User: This site sets an awkward chemical problem. Its surface is crowded with aspartates, yet it also exposes tyrosines, a leucine and a lone lysine, so a binder must answer dense negative charge and still cover aromatic and greasy patches. The target is a Barstar family protein from a Bdellovibrionales bacterium, and the binder is a 67-residue minibinder.
Target sequence: MKKKYQLEGGKIQSLEDFFSVFGEMVNGTGGYFGKDLDSFDDCLFGGYGLDGTSEIEWKNHKESAKKLGYQELASWCRNRIKSGDYLDLDGLDSLNQTLENAEKRVGPTLFDKIVETINSVDERSKGKHKITLVMS
Starting binder: MSEATRRAYARDRVREFLRKEFKRILQDYKKGGKVSDEDLAYIKELYEKYGEDNRTLFRELFEALRR

Backbone model:
């Protein structure tokens, strides 16, 4: 059975807001659906409230895309570097490259990264989890 | 407390442990040029227990081991 959700994009002013708003959408007030991009991605594979086939309408998505731009992506990279959230020097080099690109406003934004993470779940889960994003 | 919330707490407690173990495994791998038989068995054991809730971290490990 396909479940339909509405993500309140107008409430999303930061990456932290994204997790809070998404968690509330799926699990109600104070609900959990990740606290960083990795845990969010892990949650998309089931067991955290969003299972099987879902449709998510991302309301006011252009406002979200504006707020989740290169500045937020750079902040995400800096936080991971500062906290040692990488497994080896190659991982650190990759974070530094993403940070440099974000500061130059080159490549995908944080919003683009989130959308790709959600859209790729169908393929990455071999069809076990399918999420259709509808931008409005 | 919901099932999703309990699972999230368990996952968060385990992530820090796994990151420490994976950093050590990768250090030994790069020093020795291969993953020891003991570490291969250990990775399998960890994956069976924690893999479903830590897919991104295990993917990062496996990608690093292929480099």
């Amino acid at each position: 059975m396909k479940k339909k959700y509405q993500l309140e994009g107008g409430k999303i002013q930061s990456l932290e807001d994204f997790f809070s708003v998404f968690g509330e959408m799926v699990n109600g007030t104070g609900g959990y659906f990740g606290k960083d991009l990795d845990s969010f991605d892990d949650c998309l594979f089931g067991g955290y409230g969003l299972d099987g086939t879902s449709e998510i309408e991302w309301k006011n998505h252009k406002e979200s895309a504006k707020k989740l731009g290169y500045q937020e992506l750079a902040s995400w990279c800096r936080n991971r570097i500062k906290s040692g959230d990488y497994l080896d020097l190659d991982g650190l080099d990759s974070l530094n490259q993403t940070l440099e690109n974000a500061e130059k406003r080159v490549g995908p934004t944080l919003f683009d990264k989130i959308v790709e993470t959600i859209n790729s779940v169908d393929e990455r889960s071999k069809g076990k989890h399918k999420i259709t994003l509808v931008m409005s | 407390m919901s099932e999703a919330t309990r699972r999230a707490y368990a996952r968060d407690r385990v992530r820090e442990f796994l990151r420490k173990e994976f950093k050590r495994i990768l250090q030994d791998y790069k020093k020795g040029g291969k993953v020891s038989d003991e570490d291969l068995a250990y990775i399998k054991e960890l994956y069976e227990k924690y893999g479903e809730d830590n897919r991104t971290l295990f993917r990062e490990l496996f990608e690093a081991l292929r480099r």
How does the starting design meet that surface?

Expert: Mostly through helix 1 and helix 3. On helix 1, the binder's Arg11, Arg15 and Arg19 pair with target aspartates, Ala4, Arg7 and Ala8 lie against target tyrosines, and Phe22 and Leu26 cover target Leu87. On helix 3, Arg55 and Thr56 meet the target around Asp42. All of this is computed: models generate the interfaces, and the binding effects are predictions scored from them, not measurements.

User: Take the first mutant, with two swaps: arginine 19 to alanine on helix 1 and threonine 56 to glutamate on helix 3. What happens?

Expert: Computed binding goes down steeply, and the starting design stays the incumbent. Arg19 had a salt bridge to target Asp85, while Thr56 hydrogen-bonded to Asp42 and touched Asp38 and Asp41. In the mutant, the model can't place either new residue with confidence. A likely reason is charge: one swap removes a positive group and the other adds a negative one beside aspartates. The pair can't say which matters more.

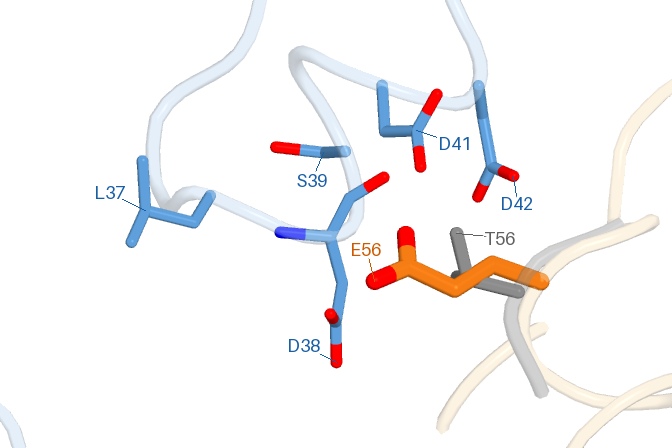
Close-up of threonine 56 to glutamate, laid onto the earlier design's pose, with the old side chain gray, the new one orange and target residues including Asp38, Asp41 and Asp42 blue. Each close-up shows one of several predicted models, with close polar atoms joined by dashes; the discussion ignores those that don't recur across predictions.

User: Next, alanine 4 to serine, near the start of helix 1, together with glutamate 60 to aspartate on helix 3?

Expert: The predicted effect is close to nil, so the incumbent stays. Ser4 still rests against target Tyr48, as Ala4 did. Asp60 gives up Glu60's hydrogen bond to the backbone of Leu87 and its contact there, and now sits near Asp38, another acid. The binder's Arg15 also loses its salt bridge to Asp85. Why those losses cost so little, the contacts don't explain.

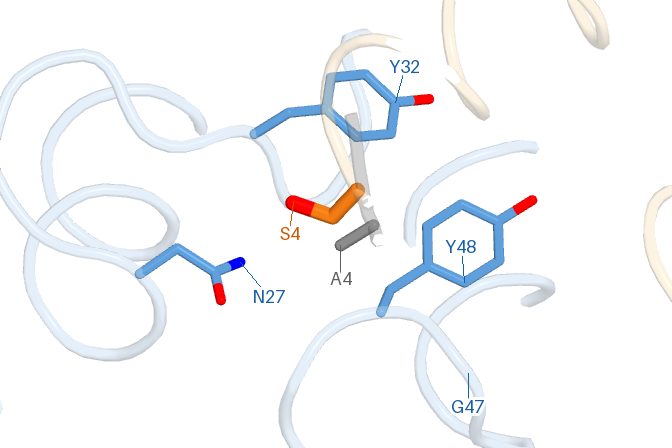
Close-up of alanine 4 to serine, with target residues Tyr32, Gly47 and Tyr48 among those drawn.

User: What about aspartate 12 to tyrosine with arginine 15 to glutamine, both on helix 1?

Expert: This mutant ranks much lower, and the incumbent holds. Asp12 had a salt bridge to Lys35, the target's lysine; Tyr12 still touches that lysine but can't pair with its charge. Arg15 bridged Asp38 and Asp85, whereas Gln15 has only a faint contact with Lys35. Losing charge pairs at both positions probably hurts, though the two swaps aren't separated.

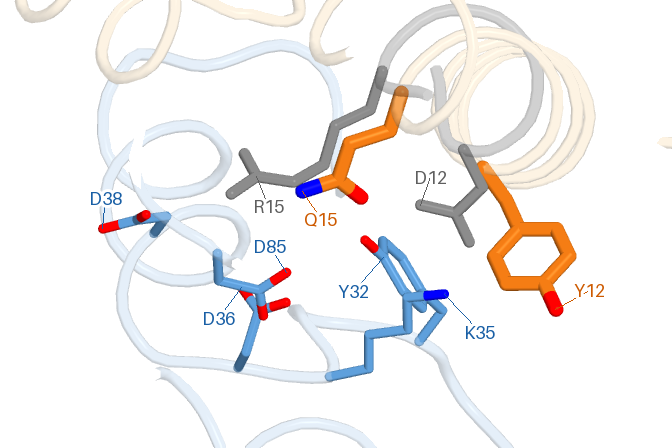
Close-up of aspartate 12 to tyrosine and arginine 15 to glutamine, with target residues Lys35, Asp38 and Asp85 among those drawn.

User: And alanine 8 to tyrosine with arginine 15 to glutamate, again on helix 1?

Expert: It is expected to be a weaker binder, by a plain margin, so nothing carries forward. Tyr8 keeps Ala8's contact with target Tyr32 and adds one with Lys35. Glu15, however, replaces an arginine that bridged two aspartates and ends up near a third, Asp36. Repulsion between acids is the likelier problem, but the larger residue at 8 may contribute.

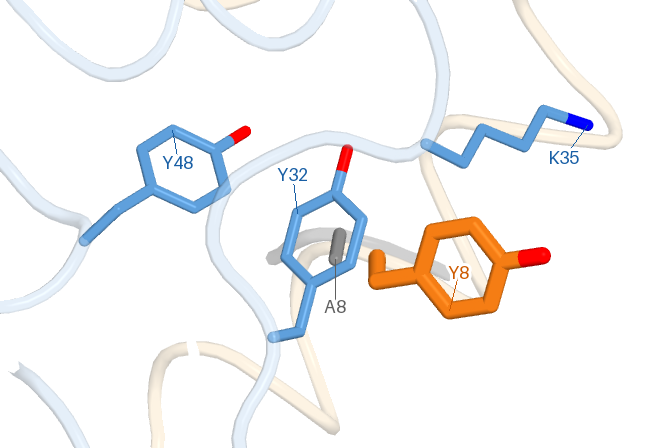
Close-up of alanine 8 to tyrosine, with target residues Tyr32, Lys35 and Tyr48 drawn.

User: Lysine 34 to serine, in a loop?

Expert: Computed binding hardly moves, and the incumbent stays. Lys34 makes no lasting contact with the target, and neither does Ser34. With nothing at the interface to lose, a flat result is unsurprising.

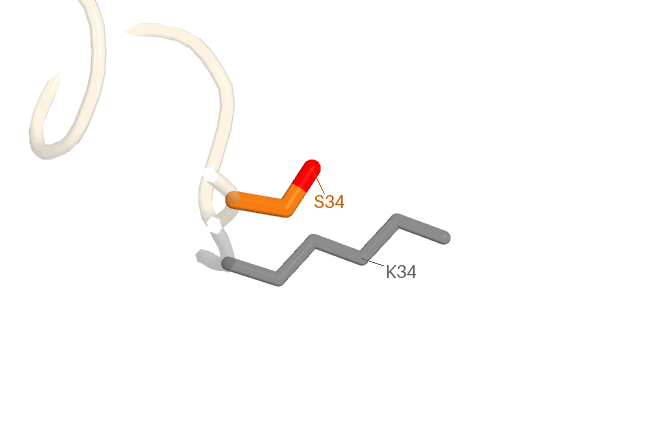
Close-up of lysine 34 to serine, where no target residue is close enough to be drawn.

User: Then arginine 11 to glutamine and glutamine 27 to glutamate, both on helix 1?

Expert: The predicted effect is positive, clearly so, and this mutant becomes the incumbent with both swaps. Arg11 bridged Asp42 and touched Ser39; Gln11 lies against target Tyr48 instead. Residue 27 has no settled contact before or after. Nearby, the binder's Thr5 gains contact with Tyr32 and a hydrogen bond to its backbone, and Ala8 reaches Tyr48. Yet Asp12 loses its bridge to Lys35, and Arg15 loses those to Asp38 and Asp85. The closer fit around the tyrosines may outweigh the lost charge pairs, but the contacts don't settle it, or show what Glu27 adds.

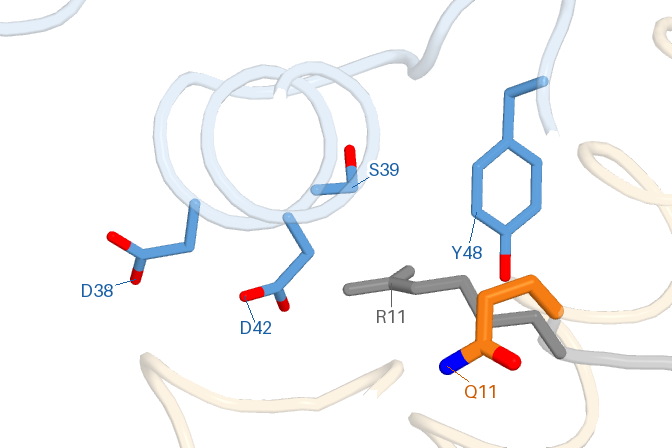
Close-up of arginine 11 to glutamine, with target residues Asp38, Ser39, Asp42 and Tyr48 drawn.

User: On that new incumbent, arginine 7 to tyrosine on helix 1?

Expert: Down: the mutant ranks plainly lower and is dropped. Arg7 hydrogen-bonds to the backbone of Gly47 and lies along Tyr48. Tyr7 touches both Tyr32 and Tyr48 but loses that hydrogen bond. Thr5 also loses its contact and hydrogen bond at Tyr32. The extra aromatic contact apparently doesn't repay the lost polar ones.

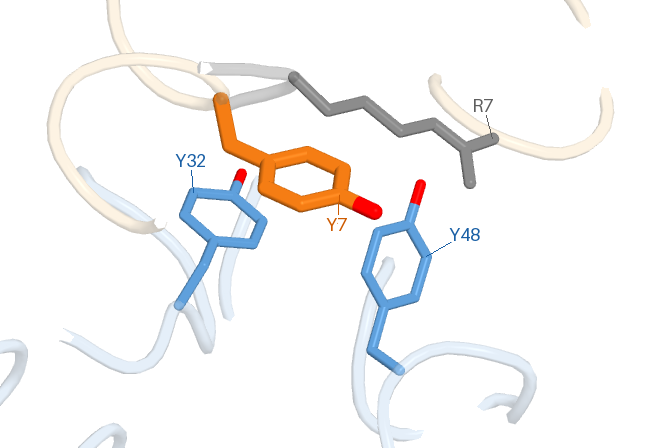
Close-up of arginine 7 to tyrosine, with the old binder laid onto the new pose and target residues Tyr32 and Tyr48 drawn.

User: Asparagine 54 to glutamine, in the loop before helix 3?

Expert: Here computed binding goes up, again by a plain margin, and glutamine 54 joins the incumbent. The swap's own contacts hardly change: either side chain only grazes Asp42. The visible difference is at the binder's Arg15, which regains a salt bridge to Asp38 while losing looser contact with Asp38 and Ser39. That bridge may help, but the contacts explain the gain only in part.

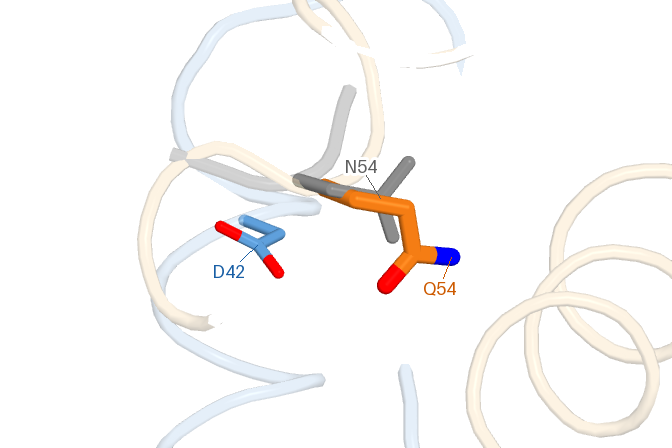
Close-up of asparagine 54 to glutamine, with target residue Asp42 drawn.

User: Now threonine 5 to leucine on helix 1?

Expert: A steep drop is predicted, so the incumbent stands. Thr5's side chain hydrogen-bonds to the backbone of Tyr32 and rests on that residue; Leu5 finds no stable contact. Tyr9 leaves Tyr32 as well, and Asp12 trades Tyr32 for a salt bridge to Lys35. Gln11 moves onto Tyr32, evidently without making up the difference. Leucine can't supply the side-chain hydrogen bond, which is probably the main loss.

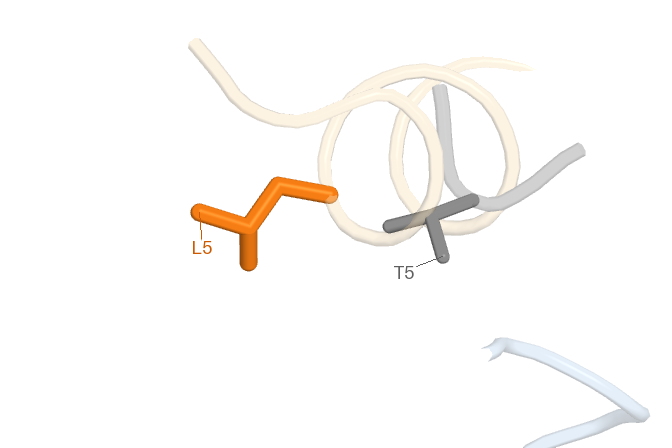
Close-up of threonine 5 to leucine, with the old binder laid onto the new pose and no target residue close enough to be drawn.

User: Lysine 23 to methionine on helix 1, with alanine 64 to valine on helix 3?

Expert: No real change is predicted, and the incumbent stays. Met23 keeps the contact with target Leu87 but loses Lys23's hydrogen bond to the backbone of Gly84. Val64 settles against Asp88, which Ala64 only brushed, while Leu26 leaves Asp88 and Leu57 leaves Leu87. Small gains and losses may cancel, and the pair could hide opposite effects.

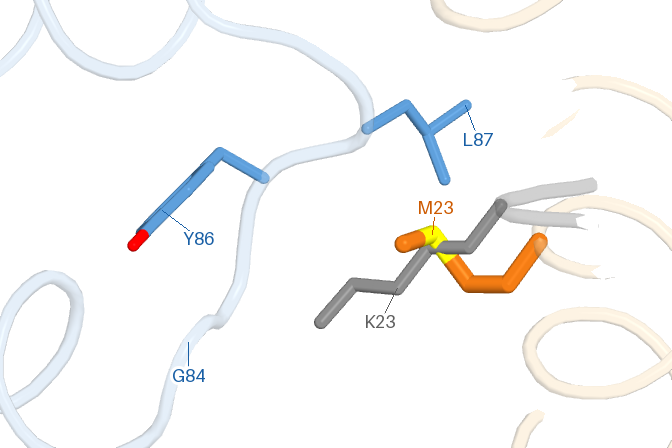
Close-up of lysine 23 to methionine, with target residues Gly84, Tyr86 and Leu87 drawn.

User: Alanine 8 to methionine, on its own?

Expert: The mutant ranks far lower, and alanine remains. Ala8 sits against both Tyr32 and Tyr48. Met8 keeps Tyr48 and reaches Gly34 and Cys43, but loses Tyr32. The likely issue is size: the longer side chain seems to disturb a close fit between the helix and the tyrosines.

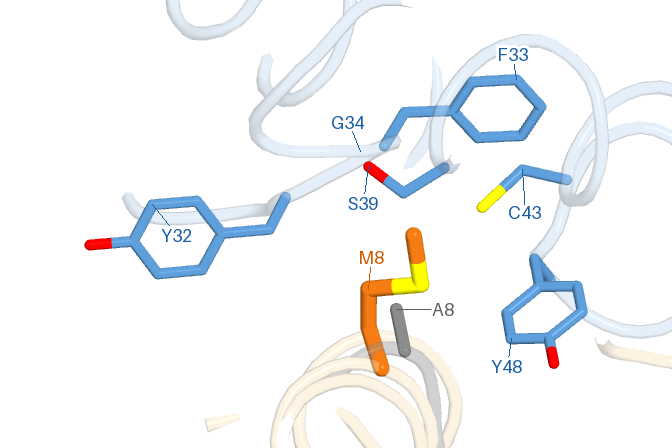
Close-up of alanine 8 to methionine, with target residues Tyr32, Gly34, Cys43 and Tyr48 among those drawn.

User: Glutamine 11 to histidine on helix 1, plus aspartate 53 to tyrosine at helix 2?

Expert: It is expected to be a much weaker binder, so neither swap is kept. On contacts alone, His11 looks richer: it touches Tyr32, Ser39, Asp42 and Tyr48, with hydrogen bonds to Tyr32 and Asp42. But Thr5 loses Tyr32 altogether, Ala8 leaves Tyr48, and Tyr53 touches Tyr48 without Asp53's hydrogen bond. Those losses may outweigh what histidine gains; the blame can't be divided between the swaps.

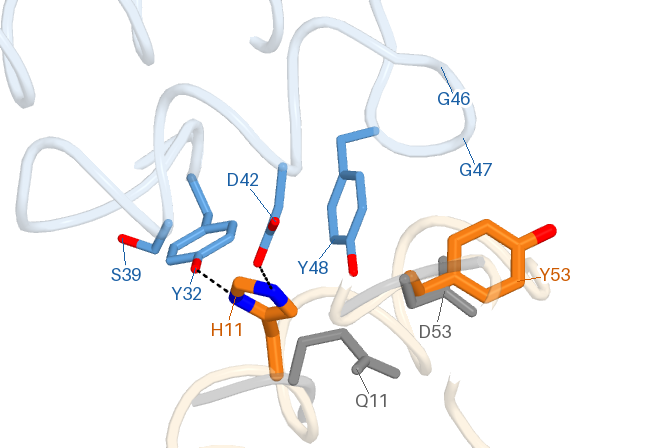
Close-up of glutamine 11 to histidine and aspartate 53 to tyrosine, with target residues Tyr32, Asp42 and Tyr48 among those drawn.

User: Arginine 7 to glutamine with aspartate 12 to glutamate, both on helix 1?

Expert: The predicted effect is negative, plainly but not drastically, and the incumbent stays. Gln7 still touches Tyr48 but drops the hydrogen bond to Gly47's backbone. Glu12 keeps its negative charge and its contact with Lys35, yet loses Asp12's hydrogen bond to Tyr32 and comes near Asp36. The lost hydrogen bonds are a reasonable explanation, shared between two positions.

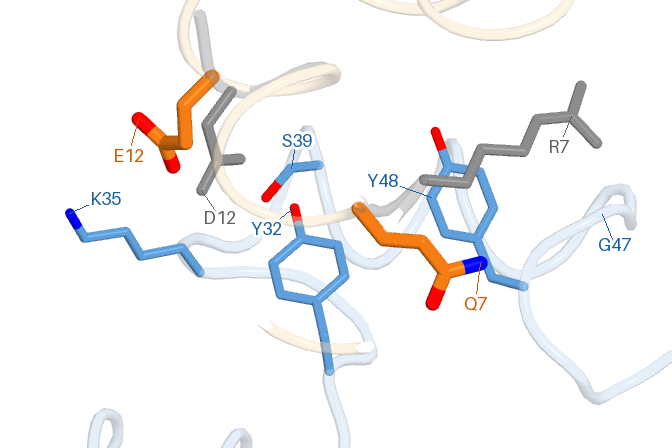
Close-up of aspartate 12 to glutamate and arginine 7 to glutamine, with target residues Tyr32, Lys35, Gly47 and Tyr48 among those drawn.

User: Threonine 5 to isoleucine, then, which is branched like threonine?

Expert: Computed binding falls sharply, and threonine stays. Ile5 resembles threonine in shape but lacks the hydroxyl, so the hydrogen bond to Tyr32's backbone goes, and no stable contact replaces it. Ala8 leaves Tyr48, and Tyr9 leaves Tyr32. Polarity at position 5 seems to count for more than branching.

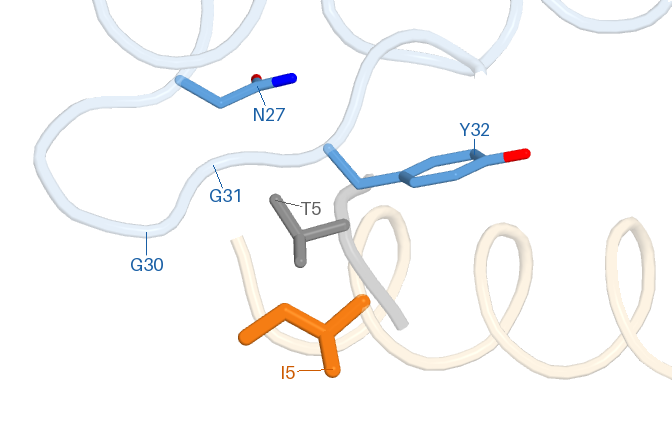
Close-up of threonine 5 to isoleucine, with target residues Asn27, Gly30, Gly31 and Tyr32 drawn.

User: Lysine 30 to tyrosine, toward the far end of helix 1?

Expert: The two designs rank about level, so the incumbent is unchanged. Lys30 lies against target Asp88; Tyr30 does too, and adds a hydrogen bond to it. Keeping the contact probably explains why nothing is lost, though the extra bond brings no predicted gain.

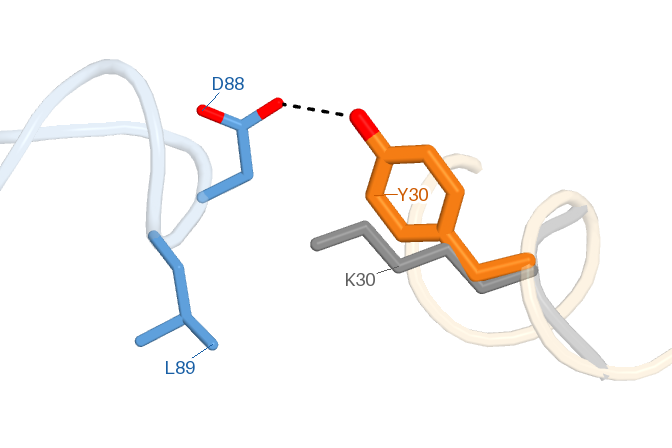
Close-up of lysine 30 to tyrosine, with target residues Asp88 and Leu89 drawn.

User: Aspartate 53 to leucine at helix 2, with alanine 64 to lysine on helix 3?

Expert: Much lower in the ranking, and both are dropped. Lys64 gains a salt bridge to Asp88 and touches Leu87. Leu53 still touches Tyr48 and bonds to it through its own backbone, but Asp53's original hydrogen bond is gone. Leu26 also leaves Asp88. Losing a polar group at 53 may matter, but the contacts don't account for so large a fall.

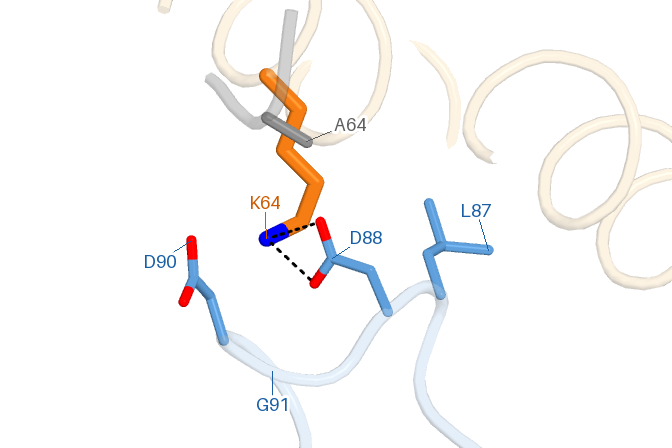
Close-up of alanine 64 to lysine, with target residues Leu87, Asp88 and Asp90 among those drawn.

User: Arginine 67 to threonine, at the chain's end?

Expert: Computed binding stays about where it was, and arginine is retained. Arg67 has a salt bridge to Asp90, while Thr67 just skims it. A charge pair at the very end of the chain may be too loosely held to add much.

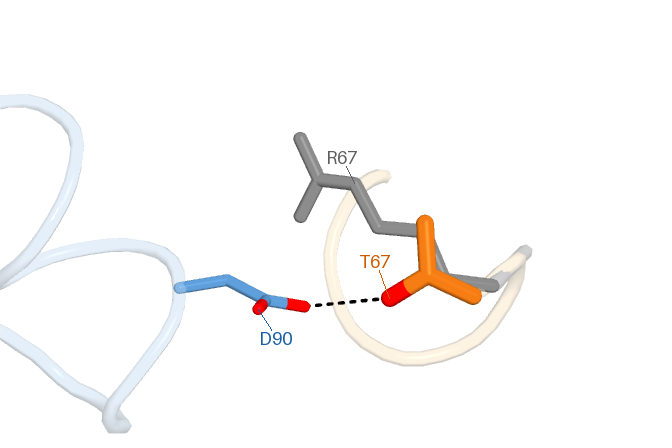
Close-up of arginine 67 to threonine, with target residue Asp90 drawn.

User: Arginine 19 to phenylalanine on helix 1, with arginine 55 to glutamine on helix 3?

Expert: The predicted effect is strongly negative, and the incumbent stays. Phe19 touches Asp85, Tyr86 and Leu87 but can't form Arg19's salt bridge to Asp85. Gln55 keeps Arg55's contact with Phe45 and its backbone hydrogen bond to Asp42. The missing charge at 19 is therefore the clearest loss, though removing Arg55's charge may also count.

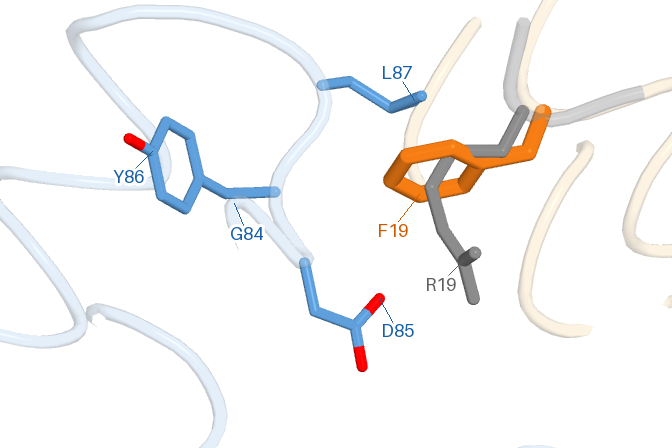
Close-up of arginine 19 to phenylalanine, with target residues Gly84, Asp85, Tyr86 and Leu87 drawn.

User: And arginine 7 to histidine with tyrosine 9 to proline, on helix 1?

Expert: This one is expected to bind far more weakly, so the incumbent holds. His7 loses both Gly47 and Tyr48, and Pro9 loses Tyr32. Ala4 and Thr5 let go of their tyrosines too. Proline fits poorly inside a helix, so a disturbed helix 1 is a plausible cause, but histidine may share the blame.

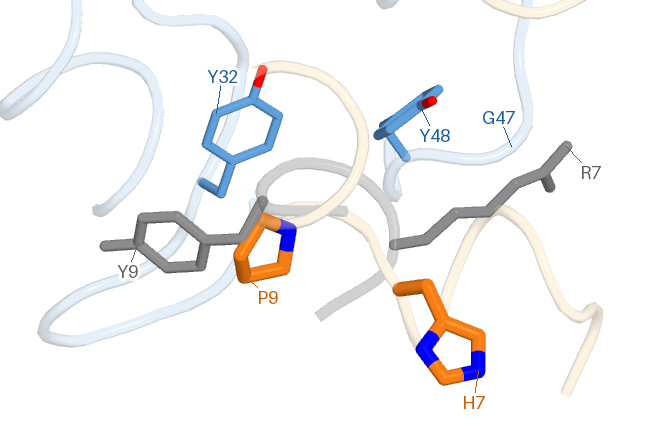
Close-up of arginine 7 to histidine and tyrosine 9 to proline, with target residues Tyr32, Gly47 and Tyr48 drawn.

User: So which design ends up on top?

Expert: The incumbent from the asparagine 54 swap. It differs from the start by glutamine 11, glutamate 27 and glutamine 54, and it ranks far higher in the predictions.
Final binder: MSEATRRAYAQDRVREFLRKEFKRILEDYKKGGKVSDEDLAYIKELYEKYGEDQRTLFRELFEALRR

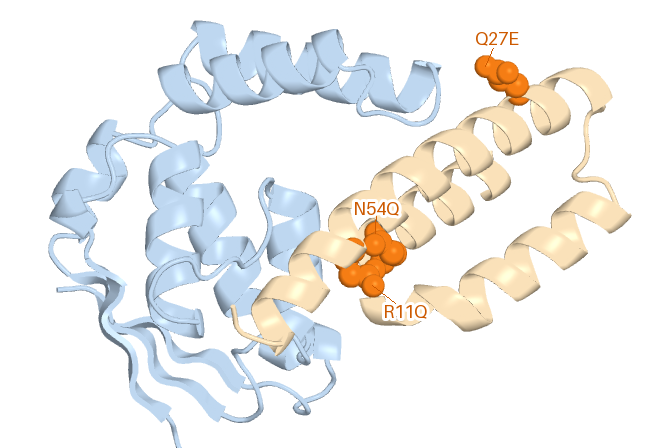
The whole final complex, with the target pale blue, the binder pale orange and the side chains that differ from the start shown as orange spheres.

User: What does this target want from a binder?

Expert: The predictions favor a helix 1 that fits closely around target Tyr32 and Tyr48. Position 5 wants a small polar side chain that can hydrogen-bond to Tyr32's backbone; leucine and isoleucine each fail there alone. Position 8 wants to stay small, since methionine alone costs a lot. Arginine is the best residue tried at 7, and glutamine at 11 does well, though it arrived alongside glutamate 27.

Facing the aspartates, arginine looks valuable at 15 and 19, and aspartate suits 12, near Lys35 and Tyr32. Aspartate at 53 and threonine at 56 also look worth keeping. These readings are less certain, because every swap at those positions came with another. Glutamine at 54 helps on its own, for reasons only partly visible.

Positions 30, 34 and 67 tolerate the single swaps tried, so not every contact, or even every salt bridge, carries predicted weight. What to avoid is greasy residues at 5, bulk at 8 and, more tentatively, new acids facing the aspartates or proline within helix 1. More contacts don't guarantee a better predicted binder; keeping the right ones matters more.